# Fitting a nanobody to a lysine-rich face of thioredoxin

The site on this clostridial thioredoxin poses a mixed chemical problem. Flexible lysines and an arginine lie beside exposed hydrophobic side chains and loop backbone, so a binder has to accommodate charge, cover nonpolar surface and satisfy peptide groups all at once. Every structure and outcome here is computed, and none has been tested by experiment.

Target sequence: MSKVVELTKENFEAEVLKAEGLVMVDFWSQKCEPCKALMPSVHELVEKNEGKAKFCSLDTTNNKRLAINQKVLGLPTIAFYKNGEKIAELVKDFAIEDVQAKLNELA

Starting nanobody: QVQLVESGGGLVQSGDSLRLSCTASGRGTPFPDGGWYRQAPGKRRELVADIDEDGSIDYADSVKGRFTISRDNTKDTVYLQMNSLKPEDTAVYYCNALNEYDGWFYWGKGTQVTVSS

Predicted starting complex, target first:
Amino acid sequence: MSKVVELTKENFEAEVLKAEGLVMVDFWSQKCEPCKALMPSVHELVEKNEGKAKFCSLDTTNNKRLAINQKVLGLPTIAFYKNGEKIAELVKDFAIEDVQAKLNELA
Amino acid sequence: QVQLVESGGGLVQSGDSLRLSCTASGRGTPFPDGGWYRQAPGKRRELVADIDEDGSIDYADSVKGRFTISRDNTKDTVYLQMNSLKPEDTAVYYCNALNEYDGWFYWGKGTQVTVSS
Repeated sequence: MSKVVELTKENFEAEVLKAEGLVMVDFWSQKCEPCKALMPSVHELVEKNEGKAKFCSLDTTNNKRLAINQKVLGLPTIAFYKNGEKIAELVKDFAIEDVQAKLNELA
Repeated sequence: QVQLVESGGGLVQSGDSLRLSCTASGRGTPFPDGGWYRQAPGKRRELVADIDEDGSIDYADSVKGRFTISRDNTKDTVYLQMNSLKPEDTAVYYCNALNEYDGWFYWGKGTQVTVSS
């Protein structure tokens, strides 16, 4: 059983920006078909990498301001944070293997 | 292929009103959301107001009670009514929206608002 923190306008700062260690945030939306196609793979990656990072998910459908404030250019985006700063991201044209590789590099 | 065009900016006096418009073109479908951001020289871009797909509205604290965001989906246009303008409101105002078809966030080129005392 893996834990992914569901982000909201109310908890983003505490769960991501003020968290210690590596945080991975999955930015997606309800109408983003590539995002939804990627979801099973992200879920599996989270399960296999428990303890390597804090895993978070942001549904941007009615939270686009949060994505914009984090300088997300498009969806899907997987972003990595450390010490309150976005230190890496993968935007749109990536595979789950790229996410795993980035996680291994940063963890 | 989506283009956002802002209009309605200008030079006004403190206490005046302005109405900004943001019109989407080059799309095959209506614009379901929209937001206004602003950036003063040397400052980071900040939220002014946004309206989400479900009609939920958010305002920056500094503009609550003075600014009103609205939209007209028949014209693919989002408006910002700015009342009781202050010199602190001086900035370039940008509109933004997500194109759900291609997955990119789009920004307009901006419209200057200058409020003199």

Numbering runs sequentially along each chain, without an antibody scheme. Substitutions are always in the binder, and each mutant is compared with the working design, the best so far.

At the start, the binder's CDR3 lies along a target loop, with Gly103 and Phe105 making backbone hydrogen bonds to the target's Leu75 and Leu73. Acidic residues in CDR1 and CDR2 pair with the target's Lys9, Lys31, Lys64 and Arg65, while framework residues lean on the helix carrying Arg65 and Ile68.

## 1. Asp33Glu, Asp58Gln, Leu98Ile

Together these substitutions greatly weaken predicted binding. In the working design, Asp33 and Asp58 form salt bridges with the target's Lys64 and Arg65, and Leu98 lies against Lys64. The mutant cannot be placed reliably, so its contacts are unknown. Disturbing both basic neighbors at once may be the trouble.

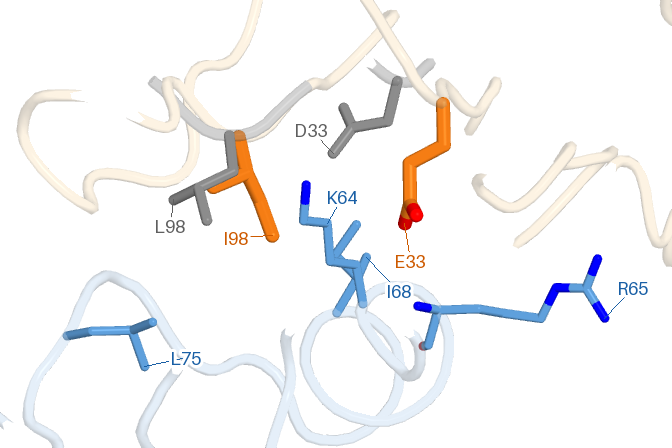
Asp33Glu and Leu98Ile near target Lys64, Arg65, Ile68 and Leu75, with old side chains gray, new ones orange and target residues blue. Dashes in these pictures mark polar contacts in a single prediction; some don't hold up in repeat predictions, and the text doesn't count them.

## 2. Asp33Phe, Gly103Asp, Phe105Met

Here the computed consequence is much poorer binding. No dependable pose emerges. The changes remove the charge facing the target's Lys64, add a carboxylate beside its Leu75, and take away the ring that covers its Ala67, Ile68, Val72 and Leu73. Any of these could be responsible.

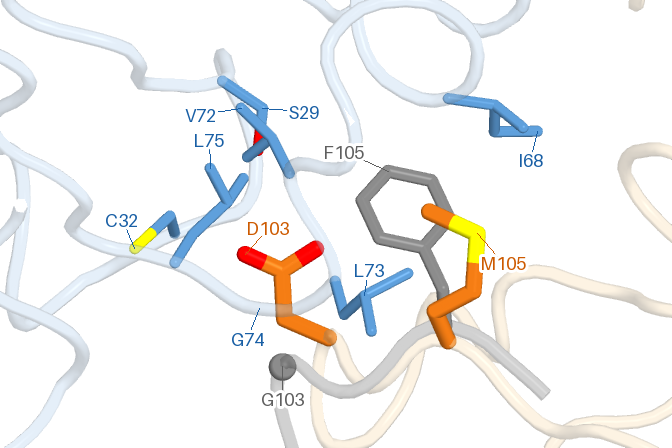
Phe105Met and Gly103Asp beside target Cys32, Ile68 and the Val72–Leu75 stretch.

## 3. Asp33His, Asp52Ser, Asp54Leu

This trio appears, in the model, to impair binding. Asp33 and Asp52 give up salt bridges to the target's Lys64 and Lys9, while Asp54 only grazes its Asn62. Shedding so much negative charge opposite a basic surface is a plausible cost, though the new pose is too uncertain to read.

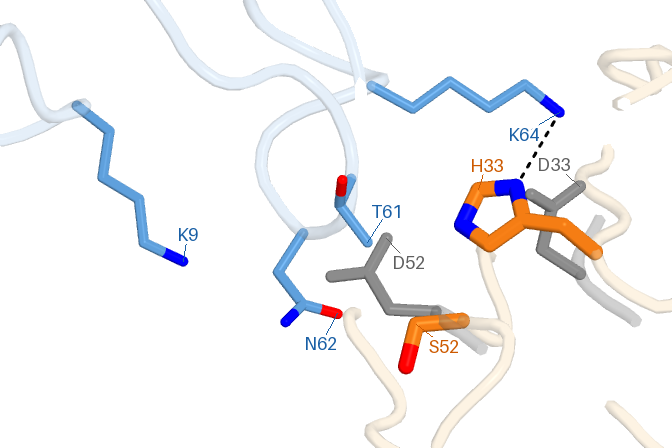
Asp52Ser and Asp33His with target Lys9, Thr61, Asn62 and Lys64.

## 4. Gly34Ala, Asp52Thr, Gly103Met

Swapped into the working design, these changes boost predicted binding, and all are kept. Met103 preserves glycine's backbone bond to the target's Leu75 and adds side-chain packing against Lys31, Cys32 and Leu75. Thr52 gives up the Lys9 salt bridge and only brushes Asn62, while Ala34 makes no lasting contact. The added packing is the likeliest benefit, although it is not isolated here.

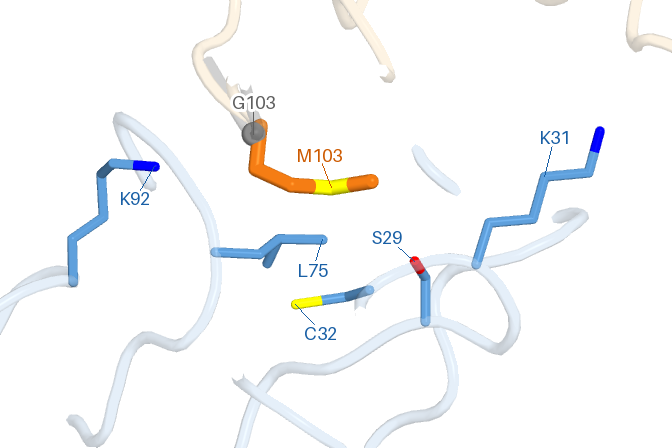
Gly103Met among target Ser29, Lys31, Cys32, Leu75 and Lys92.

## 5. Phe105His

Phe105His sharply weakens modelled binding, and the working design stays. Phenylalanine sits against the target's Lys64, Ala67, Ile68, Val72, Leu73 and Gly74, with its backbone bonded to Leu73. Histidine yields no trustworthy pose. I infer that a smaller, polar ring is a poor match for this largely hydrophobic patch.

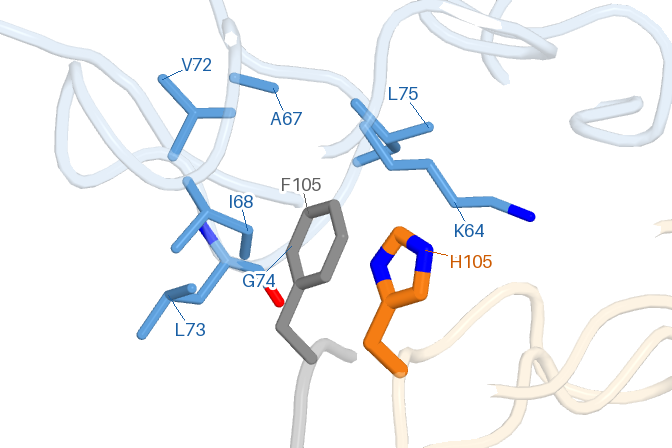
Phe105His with target Lys64, Ala67, Ile68, Val72 and Leu73.

## 6. Glu100Gln, Met103Val

For this pair, the prediction is that binding worsens greatly. Glu100 loses the charge behind its salt bridge to the target's Lys31, and the short, branched valine may not reach Cys32 as methionine does. With the complex poorly defined, the two effects cannot be separated.

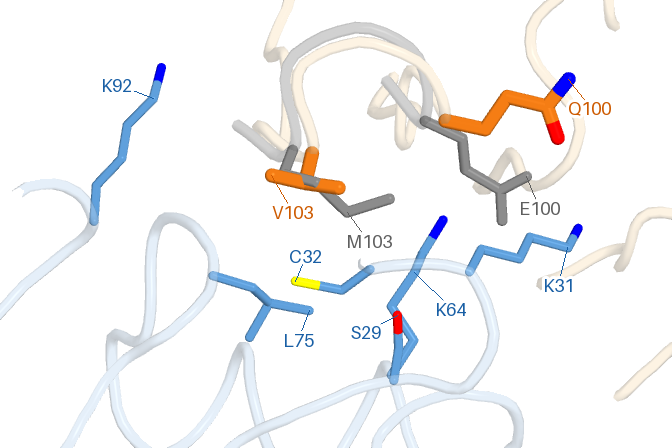
Met103Val and Glu100Gln near target Lys31, Cys32, Lys64 and Leu75.

## 7. Asp54Tyr, Leu98Arg, Trp104Leu

These substitutions appear to impair predicted binding severely. The mutant has no reliable placement. Asp54 has no persistent contact to lose, but Trp104 spreads over the target's Leu73, Gly74, Val91 and Lys92, more surface than leucine is likely to cover. Arg98 also brings positive charge to a position beside the target's Lys64.

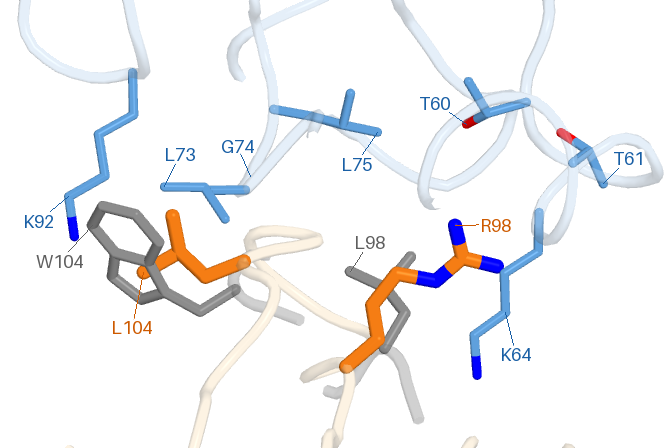
Trp104Leu and Leu98Arg with target Lys64, Leu73, Gly74, Leu75 and Lys92.

## 8. Met103Gln

Placed in the working design, Met103Gln lowers predicted binding, so methionine stays. Glutamine retains the backbone bond to the target's Leu75 and still touches Cys32 and Leu75, but no longer Lys31. Since the side chains are similar in length, a preference for a nonpolar one seems the simplest reading.

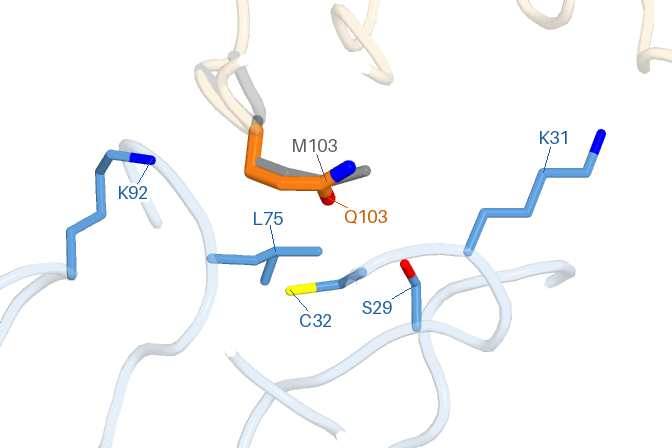
Met103Gln beside target Lys31, Cys32 and Leu75.

## 9. Asp33Glu, Leu98Phe, Phe105Gln

This combination greatly weakens computed binding. Glu33 touches the target's Lys64 without the former salt bridge, and Phe98 extends from Lys64 to Leu75. Gln105 keeps the backbone bond and contact with Ile68 and Leu73, but releases Lys64, Ala67, Val72 and Gly74. That shrunken footprint is my main suspect, given the histidine result.

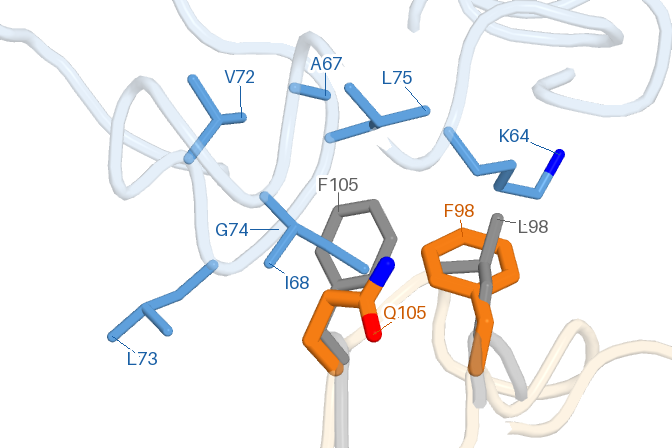
Phe105Gln and Leu98Phe with target Lys64, Ile68, Val72, Leu73 and Leu75.

## 10. Phe31Leu, Glu100Leu

With these substitutions the predicted consequence is better binding, and both carry forward. Leu100 still rests against the target's Lys31, without the salt bridge, and binder residue 31 makes no sustained contact before or after. Elsewhere, the binder's Asp50 gains a salt bridge and Asn96 a hydrogen bond to the target's Lys64, while Asp33 stops packing against Lys64 and Met103 against Lys31. The benefit may come from this rearrangement around Lys64.

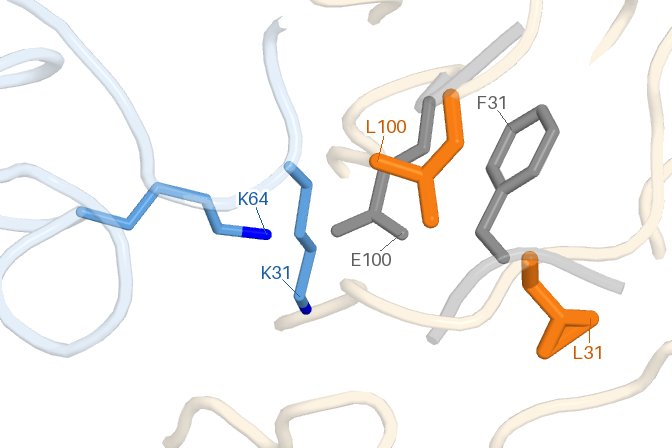
Glu100Leu and Phe31Leu with target Lys31 and Lys64.

## 11. Ala34Gly, Asn96Ser, Ala97Pro

These changes appear to damage modelled binding badly. Asn96 hydrogen-bonds to the target's Lys64, which both alanines touch lightly. Serine may be too short for that bond, and glycine and proline could disturb the supporting backbone, but the mutant's pose is too doubtful to tell.

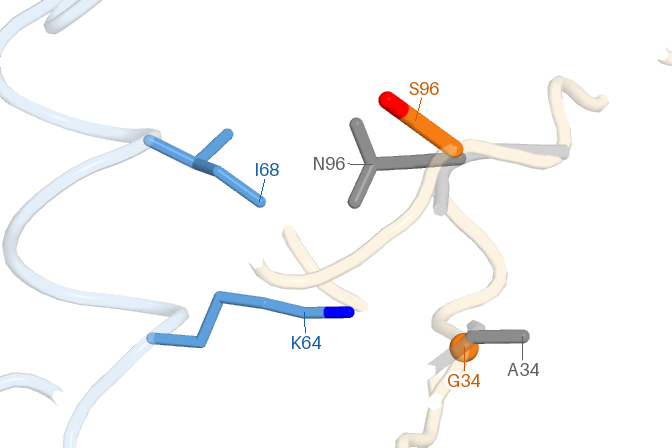
Asn96Ser and Ala34Gly, laid onto the earlier design's pose, near target Lys64 and Ile68.

## 12. Asp33Pro

Swapped in alone, Asp33Pro greatly boosts predicted binding and joins the working design. Asp33, by now paired with the target's Lys31, gives way to a proline that merely skims Lys64. The gains lie in CDR2: Asp50 settles against the target's Lys64, Thr52 against Asn62, and Glu53 trades its Lys31 salt bridge for a hydrogen bond to Ser29. Removing the aspartate may let CDR2 seat more closely.

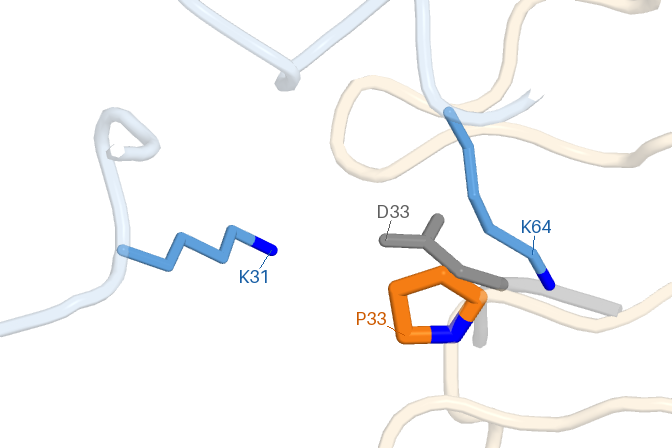
Asp33Pro with target Lys31 and Lys64.

## 13. Asp54Asn, Phe105Ser

This pair markedly weakens predicted binding, leaving no credible pose. Asp54 now hydrogen-bonds to the target's Asn62, which asparagine could in principle also do. Serine, however, cannot replace the phenyl ring against Ile68, Val72 and Leu73, so it is the more probable cause.

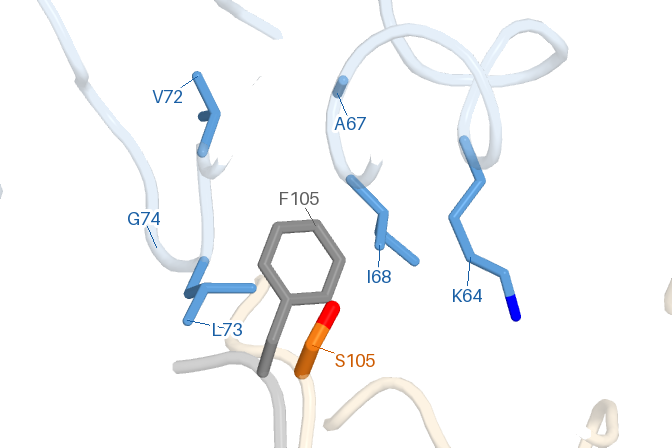
Phe105Ser with target Lys64, Ala67, Ile68, Val72 and Leu73.

## 14. Asp50Glu, Thr52Ser, Asp102Ser

The computed result for this mutant is far poorer binding. Glu50 keeps the salt bridge to the target's Lys64 and also reaches Arg65. Ser52 bonds to the backbone of Asn62, and Ser102 retains its backbone bond to Lys92. The binder's Asp54 and Asp58 even gain contacts with Asn62 and Lys9. But Glu53 loses its hydrogen bonds to the target's Ser29, Lys31 and Thr61, suggesting that CDR2 shifts at a cost the gains do not repay.

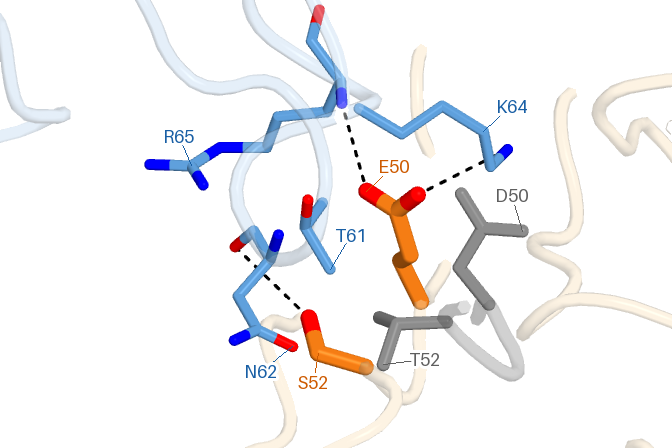
Asp50Glu and Thr52Ser beside target Thr61, Asn62, Lys64 and Arg65.

## 15. Pro33Thr

Pro33Thr appears to leave predicted binding about the same, so proline is retained. Threonine hydrogen-bonds to the target's Lys64, and the binder's Met103 picks up the target's Pro34, with no net benefit. Proline's rigidity therefore seems unnecessary, and being small and uncharged may be what counts.

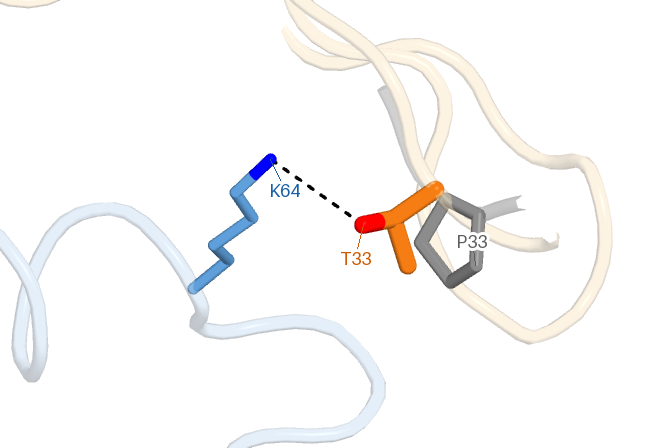
Pro33Thr beside target Lys64.

## 16. Tyr59Lys

Introduced into the working design, Tyr59Lys does not appreciably alter modelled binding and is not kept. Tyrosine's backbone hydrogen bond to the target's Arg65 fades to a slight touch with lysine. Neither that bond nor the ring seems to contribute much.

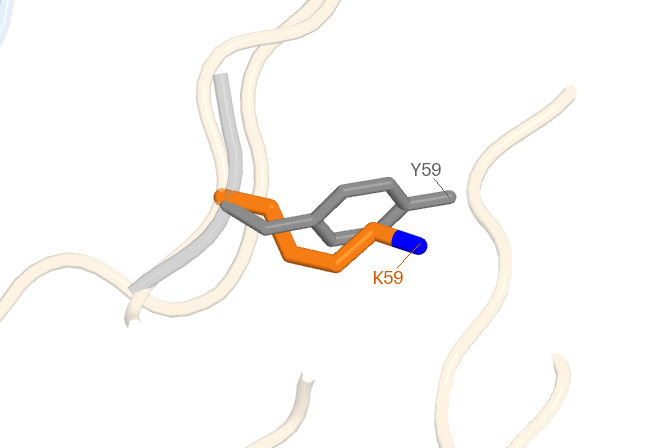
Tyr59Lys, with no target residue close enough to be drawn.

## 17. Glu53His, Asp54Glu, Asn96His

These substitutions strongly weaken predicted binding and are dropped. His53 keeps only contact with the target's Lys31, losing glutamate's bonds to Ser29, Lys31 and Thr61. Glu54 exchanges the Asn62 hydrogen bond for a Lys31 salt bridge, while His96 still bonds to Lys64 and adds Ile68. The binder's Asp50 packing and Tyr59 backbone bond also go. As in mutant 14, a large loss accompanies the unravelling of the bonds at position 53.

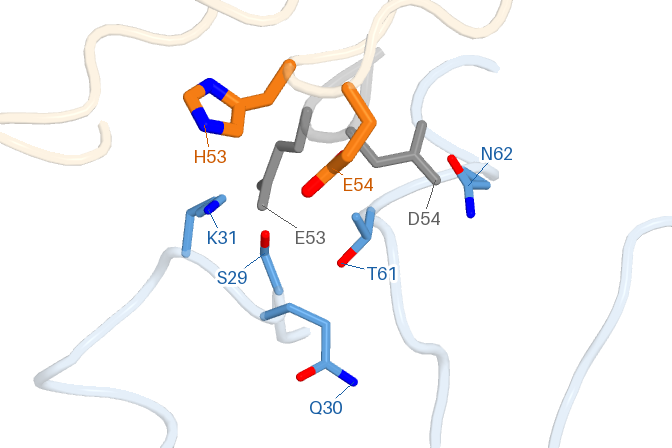
Glu53His and Asp54Glu with target Ser29, Lys31, Thr61 and Asn62.

## The resulting design

The best design is mutant 12, carrying Phe31Leu, Asp33Pro, Gly34Ala, Asp52Thr, Glu100Leu and Gly103Met. It is predicted to bind far better than the starting nanobody, with a confidently modelled interface.

Final sequence: QVQLVESGGGLVQSGDSLRLSCTASGRGTPLPPAGWYRQAPGKRRELVADITEDGSIDYADSVKGRFTISRDNTKDTVYLQMNSLKPEDTAVYYCNALNLYDMWFYWGKGTQVTVSS

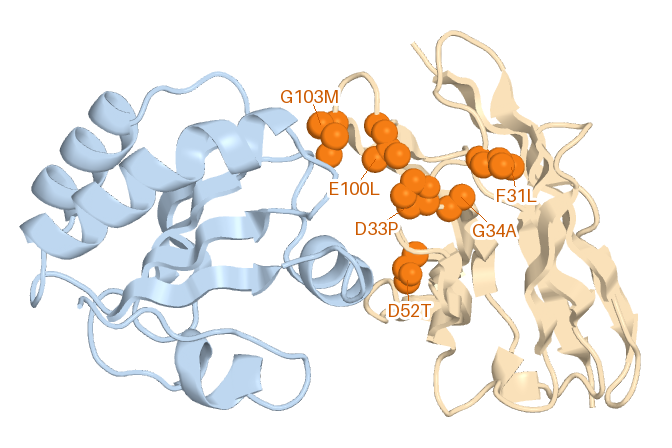
The final complex, with the target pale blue, the binder pale orange and side chains that differ from the start as orange spheres.

## What this target wants

The predictions favor a hydrophobic CDR3 segment whose backbone pairs with the target's Leu73 and Leu75. Position 105 suits phenylalanine, covering the target's Ile68, Val72 and Leu73, and position 103 suits a long nonpolar chain against Cys32 and Leu75. Single substitutions support both. Trp104 covers the target's Leu73, Val91 and Lys92, though it was changed only alongside other residues. Framework Tyr37, Leu47 and Trp107 complete the packing around the target's Arg65 and Ile68.

On the polar side, the favored arrangement has the binder's Asp50 and Asn96 holding the target's Lys64, Asp58 pairing with Arg65, Thr52 and Asp54 meeting Asn62, and Glu53 linking Ser29, Lys31 and Thr61. Position 33 does best small and uncharged, position 100 accepts leucine, and position 59 tolerates lysine.

The models argue against polar replacements at 103 and 105 and against changes that dislodge Glu53. They also discourage offering an acid to every target lysine, since each step that improved predicted binding gave up a salt bridge.